Nanobody substitutions against a Saganbacteria plasmid stabilization protein

Target, the plasmid stabilization protein from Saganbacteria: MIYFFKPSFKRLFKKLQALKRDQVLEAIEALKIVLESKKSIEGLGLKLLSNNIWEIRSSLKDRIIFTFDDEIITFVLVGNHDEVKRYLKNL

Starting nanobody, numbered sequentially along its chain: QVQLQESGGGLVQAGGSLRLSCTASGRTDGYYDMGWFRQAPGKDREFVAAISYAGGRTDNAGSVKGRFTISRDNAKNTVYLQMNSLKPEDTAVYYCAAKDVLETLRGYEYSYWGQGTQVTVSS

A model of the two together, with the target as the first chain:
């Protein structure tokens, strides 16, 4: 697995409060464990949104959007439902 | 820039234990995966142990598996290497290394390095 972080993700991540940043990194760590070790992690909220666009949850309200193609994971967005919907519409 | 400072090195007899510390300072807004490397005289630098920022993923070189334990305390910006059952072949300069979790580097490259701490294990 190769993991990339788009500038859009980095910008949105840095705007989060510290607790939310920690939750986001914990969710990414859990995703990496699932993808690399085949261990099941409950509460991750892994969801396919379209072709190669996926979502996981970092908290009740916050989501992480990434693309997954041929062993490449690219983290694109992080935010709440409305923020993510708005960002996806403007892409 | 993040700056790394190792401590806890020294002279110890074979079979003994030592705990290394590495404290990060400078860029307090960064999130780092951390590692320990070592270099004996006349040898290439070799991987010893790694830990993810969240602490859920650890890895150890085969030569130290079961003897060395990496851990971290993010509140103190510090990573530890507990070294047990030390052998003369563990004698080396030990380096702390860091990479930003949000940056992609080729292979297992670390961007930031400490100056190293000497560990000497006598027979």
């Amino acid at each position: 697995m190769i993991y990339f972080f788009k500038p859009s993700f980095k910008r949105l991540f840095k705007k989060l409060q510290a607790l939310k940043r920690d939750q986001v990194l914990e969710a990414i760590e859990a995703l990496k464990i699932v993808l690399e070790s085949k261990k099941s992690i409950e509460g991750l909220g892994l969801k396919l949104l379209s072709n190669n666009i996926w979502e996981i949850r970092s908290s009740l309200k916050d989501r992480i959007i990434f693309t997954f193609d041929d062993e490449i994971i690219t983290f694109v967005l992080v935010g709440n439902h409305d923020e993510v919907k708005r960002y996806l519409k403007n892409l | 820039q993040v700056q790394l400072q190792e401590s806890g090195g020294g002279l110890v007899q074979a079979g003994g234990s030592l705990r290394l510390s590495c404290t990060a300072s400078g860029r307090t807004d960064g999130y780092y995966d951390m590692g320990w490397f070592r270099q004996a005289p006349g040898k290439d630098r070799e991987f010893v142990a790694a830990i993810s920022y969240a602490g859920g993923r650890t890895d150890n070189a085969g030569s130290v598996k079961g003897r060395f334990t990496i851990s971290r305390d993010n509140a103190k910006n510090t990573v530890y290497l507990q070294m047990n059952s030390l052998k003369p072949e563990d004698t080396a300069v030990y380096y702390c290394a860091a990479k930003d979790v949000l940056e992609t580097l080729r292979g297992y490259e670390y961007s930031y390095w400490g100056q190293g701490t000497q560990v000497t294990v006598s027979s």

All structures and outcomes described here are computed predictions, and none is a laboratory measurement.

1. The double substitution S52->G/R106->S is predicted to stabilize the complex greatly and becomes the incumbent. In CDR2, S52 gives up its hydrogen bond to target E29, but the backbones of binder Y53 and A54 now bond to that glutamate, even as binder D33 brings a like charge nearby. Glycine plausibly makes room for the loop to cradle E29. Position 106 in CDR3 makes no lasting contact before or after, and its share of the gain is unknown.

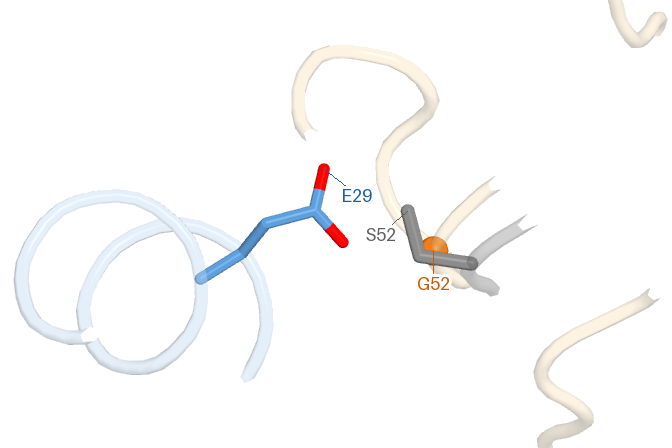
S52->G near target E29, with the old side chain gray, the new one orange and target residues blue. Dashes in these pictures mark polar contacts in a single prediction; only those that persist from model to model count as bonds in the text.

2. With A54->Y in CDR2, computed binding goes down sharply. Alanine rests against target E26 and E29. Tyrosine keeps the backbone bond to E29 but packs only against E26, and neighboring Y53 loses its hydrogen bond to target D22. The ring is probably too bulky for a loop lying so close to the helix.

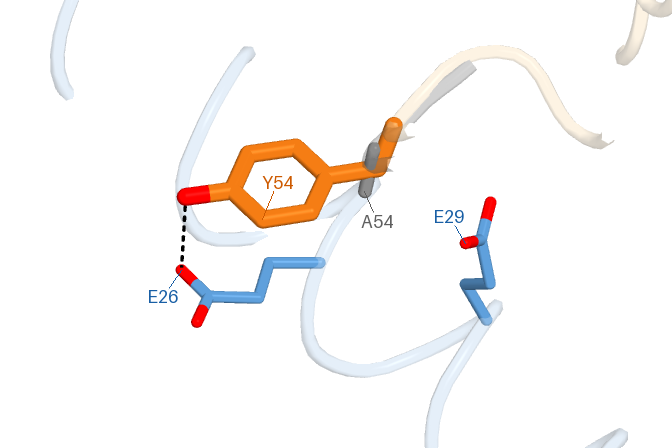
A54->Y with target E26 and E29.

3. T104->Y in CDR3 is strongly disfavored by the calculation. Either side chain leans on F4 in a target strand, so the ring finds no new partner. Meanwhile, binder V101 loses contact with target L25, and binder L102 with target K10, suggesting that the added bulk unsettles the loop.

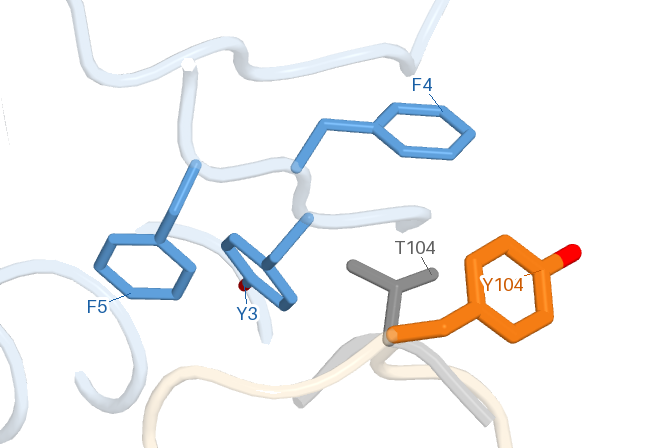
T104->Y with target Y3, F4 and F5.

4. Y31->P in CDR1 comes out far behind in the prediction. Tyrosine spans target F13, R21 and L25 and hydrogen-bonds to R21, whereas proline reaches only L25. CDR2 also loses contacts, including the bond from Y53 to target D22, although binder R57 gains a salt bridge to target E29. The site seems to suit a large ring with a polar tip.

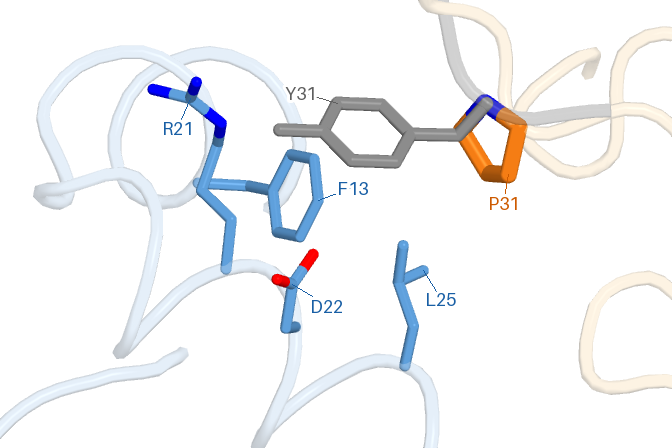
Y31->P with target F13, R21, D22 and L25.

5. T104->W is predicted to destabilize the complex severely. Threonine sits against target F4, but with tryptophan no reliable binding arrangement emerges, so its contacts cannot be read. Together with the tyrosine result, this suggests little room for an aromatic residue here.

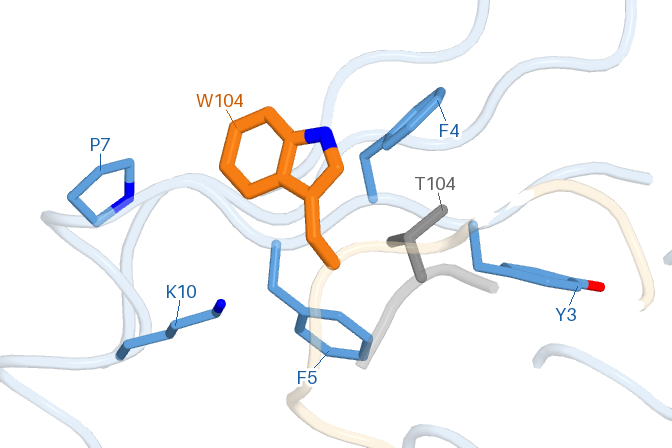
T104->W with target Y3, F4, F5, P7 and K10.

6. Computed binding falls steeply with Y31->I/A54->S, and the nanobody's placement becomes uncertain. Isoleucine is hydrophobic but cannot reproduce the tyrosine's hydrogen bond to target R21, while serine puts a hydroxyl where a methyl lay against target E26 and E29. Either change could be responsible.

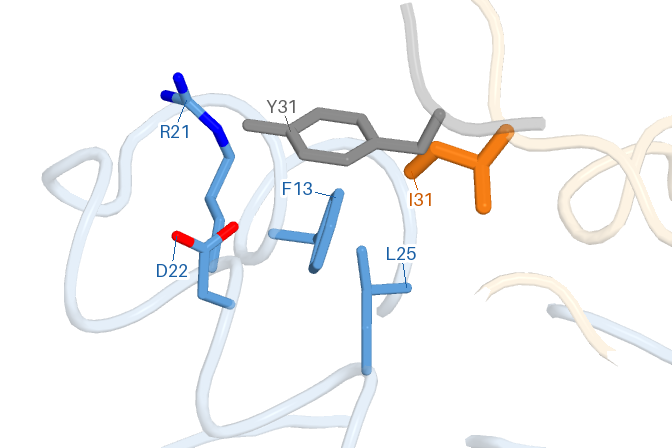
Y31->I with target F13, R21, D22 and L25.

7. L102->F in CDR3 is favored by the calculation and joins the incumbent. Leucine contacts target F5, K10 and F13. Phenylalanine keeps these and extends to target F9 and L25, while binder V101 lets go of L25. The broader ring likely fills this largely aromatic patch, where strand meets helices, more completely.

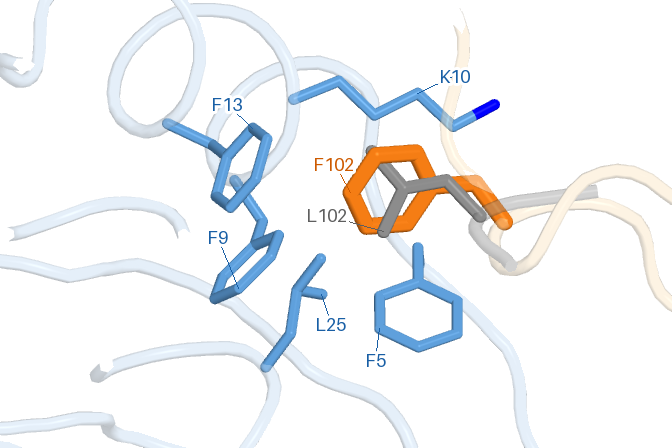
L102->F with target F5, F9, K10, F13 and L25.

8. Y53->D/A54->I comes out far behind in the prediction, with no dependable model of the complex. Y53 normally lies against target L25 and bonds to D22. Aspartate removes the ring and brings negative charge toward an acidic helix face, while isoleucine may crowd target E26 and E29. The effects cannot be separated.

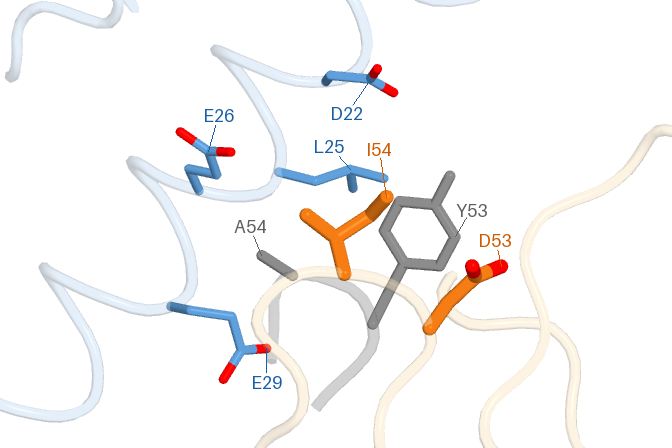
Y53->D/A54->I with target D22, L25, E26 and E29.

9. The calculation heavily disfavors Y53->R/F102->L and settles on no clear orientation for the nanobody. Arginine might seem a match for target D22, but it replaces a ring that both bonds to D22 and covers L25. Leucine at 102 reverses the earlier gain, yet it supported a defined interface before, so the arginine probably contributes to the loss.

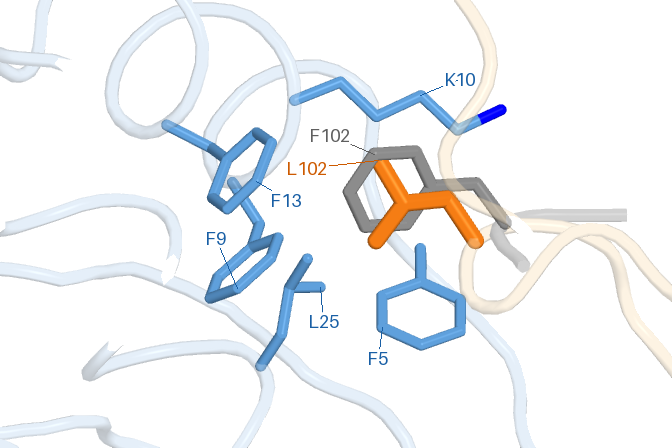
F102->L with target F5, F9, K10, F13 and L25.

10. Y31->P/T104->S is predicted to be strongly destabilizing. Proline again retains only target L25, and binder Y53 again loses its bond to target D22. In the incumbent, T104 bonds to the backbone of target Y3 and packs against F4, whereas serine merely grazes Y3. Threonine's methyl may help position its hydroxyl, but proline alone was already very costly.

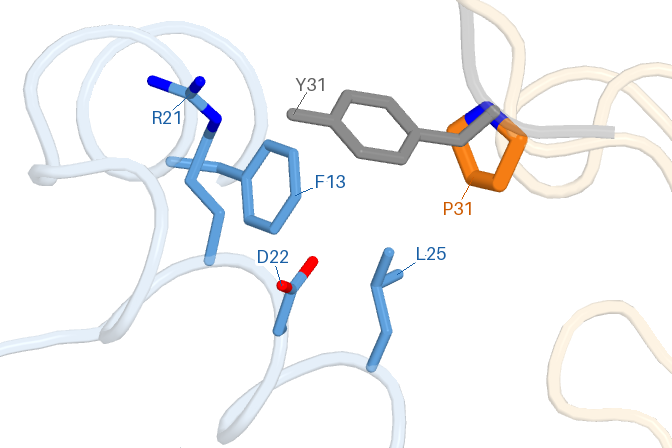
Y31->P with target F13, R21, D22 and L25.

11. With G52->F/G55->N, both in CDR2, computed binding goes down by a wide margin. Like the glycines, the new residues hardly reach target E29. The backbone bonds from binder Y53 and A54 to E29 disappear, and neither a new salt bridge from binder R57 to E29 nor relief of its repulsion with binder D33 compensates. The added side chains probably disturb the loop's fit.

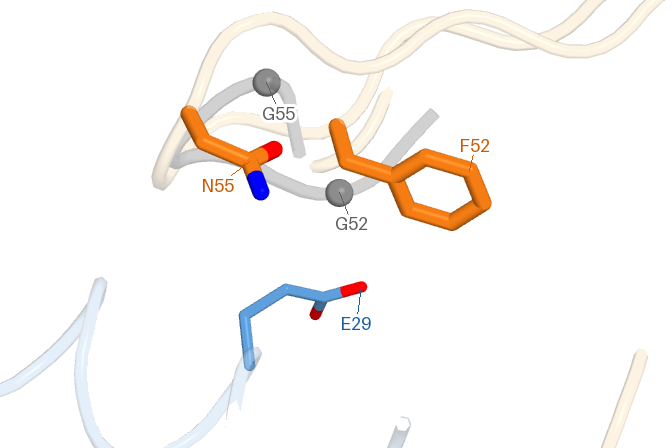
G52->F/G55->N near target E29.

12. Y31->N/A54->S falls far behind the incumbent in the prediction. The nanobody docks differently, with asparagine hydrogen-bonding to target R21 but lacking the tyrosine's packing against F13, R21 and L25. Serine leaves target E26 and E29 and only brushes D22. A polar bond at 31 appears insufficient without the ring, though the second substitution clouds that reading.

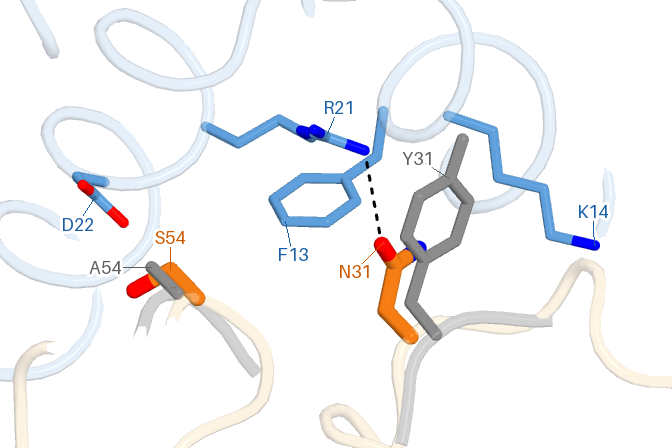
Y31->N/A54->S with target F13, K14, R21 and D22, the old binder overlaid on the new pose.

13. R57->N/F102->V is strongly disfavored by the calculation, and no trustworthy arrangement is found. In CDR2, R57 stretches along target E29, K32 and I33 to form a salt bridge with E36, which short, neutral asparagine cannot do. Valine at 102 offers much less surface to the target's aromatic patch. Both changes plausibly matter.

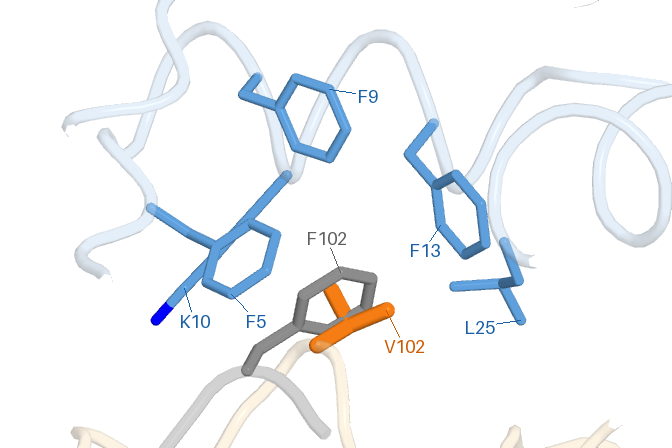
F102->V with target F5, F9, K10, F13 and L25.

14. G52->K is predicted to destabilize the complex. Lysine packs against target E29, which glycine scarcely reaches, and binder A54 picks up target L25. However, binder Y53, A54 and G56 all lose their backbone bonds to E29. Serine, phenylalanine and lysine at 52 each coincide with fewer such bonds than glycine, suggesting that free space matters more here than an opposite charge.

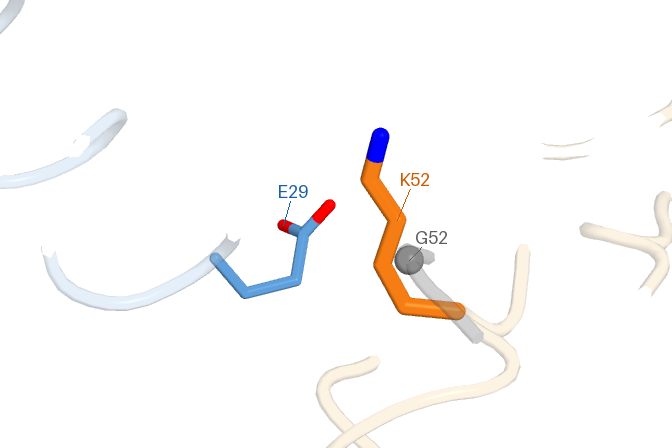
G52->K with target E29.

15. Computed binding drops substantially with R57->T. The salt bridge to target E36 and the packing along K32 and I33 are gone, and the nanobody shifts. Threonine now touches target E29 and A30 and, with binder G55 and G56, bonds to E26, while binder Y53 and A54 lose their backbone bonds to E29. Arginine's reach and charge seem to hold CDR2 in register, despite the like charge of target K32.

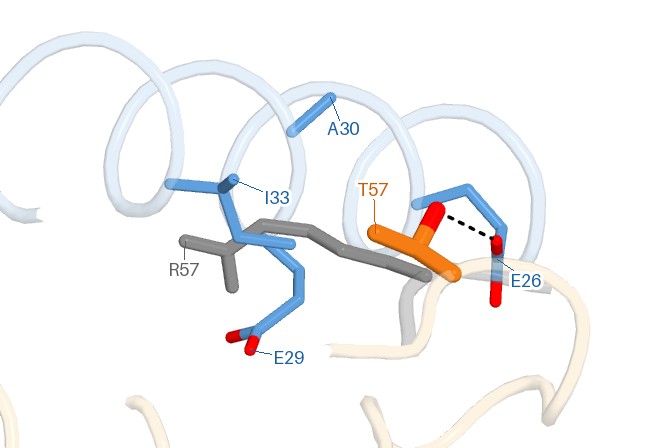
R57->T with target E26, E29, A30 and I33, the old binder overlaid on the new pose.

16. D29->N in CDR1 leaves computed binding essentially unchanged and is not carried forward. Neither residue has a consistent contact with the target, which may be why removing the charge matters so little.

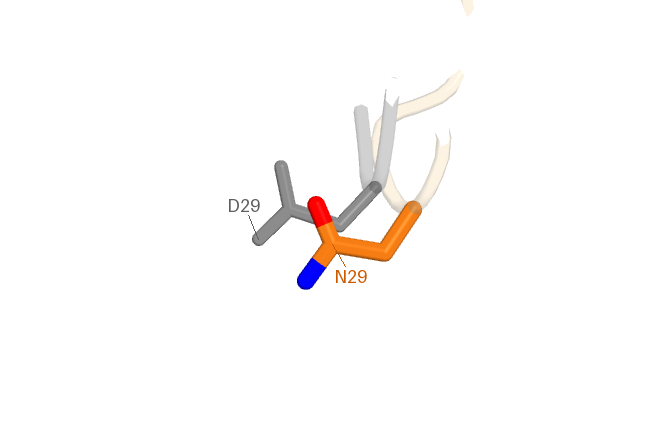
D29->N, with no target residue close enough to draw.

17. G107->P/Y108->R in CDR3 comes out ahead in the prediction and becomes the incumbent. Neither position stays in contact with the target, before or after, so contacts do not explain the gain. Proline might stiffen the loop, or arginine might alter its electrostatics, but neither is tested alone.

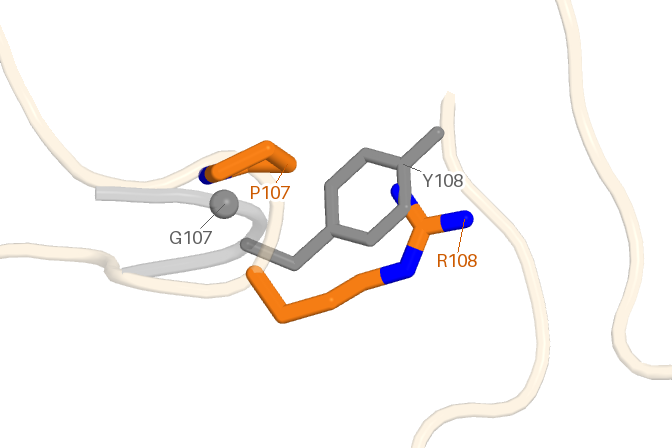
G107->P/Y108->R, with no target residue close enough to draw.

The best design overall carries S52->G/L102->F/R106->S/G107->P/Y108->R. It has a confidently modelled interface and comes out far ahead of the starting nanobody in the prediction.

Final sequence: QVQLQESGGGLVQAGGSLRLSCTASGRTDGYYDMGWFRQAPGKDREFVAAIGYAGGRTDNAGSVKGRFTISRDNAKNTVYLQMNSLKPEDTAVYYCAAKDVFETLSPREYSYWGQGTQVTVSS

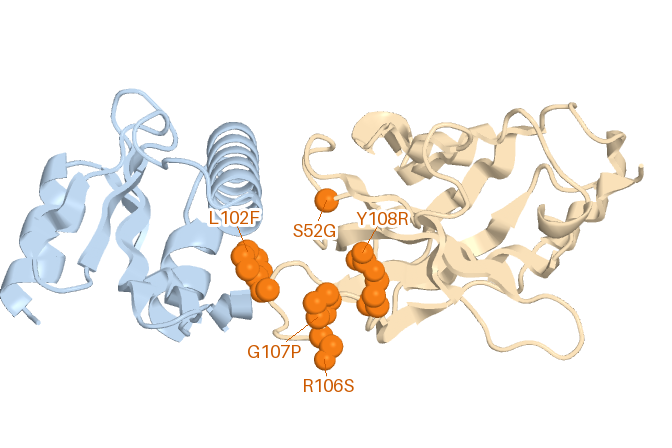
The final complex, with the target pale blue, the binder pale orange and side chains that differ from the start as orange spheres.

Against this target, the predictions favor aromatic residues on the hydrophobic patch: binder F102 against target F5, F9, F13 and L25, and binder Y31 against target F13, R21 and L25, with its hydrogen bond to R21. At the target's strand, they favor a compact threonine at 104 that bonds to the Y3 backbone and touches F4.

Along the acidic helix, they favor glycine at 52 and alanine at 54, which appear to let the backbone of binder Y53, A54, G56 and R57 gather around target E29. On either side, binder Y53 reaches target D22 and L25, and the long, positive R57 reaches target E36. The calculations argue against adding bulk at 52, 54 or 104, giving up the rings at 31, 53 or 102, and shortening R57. They also favor P107 and R108 as a pair, for reasons the contacts leave open.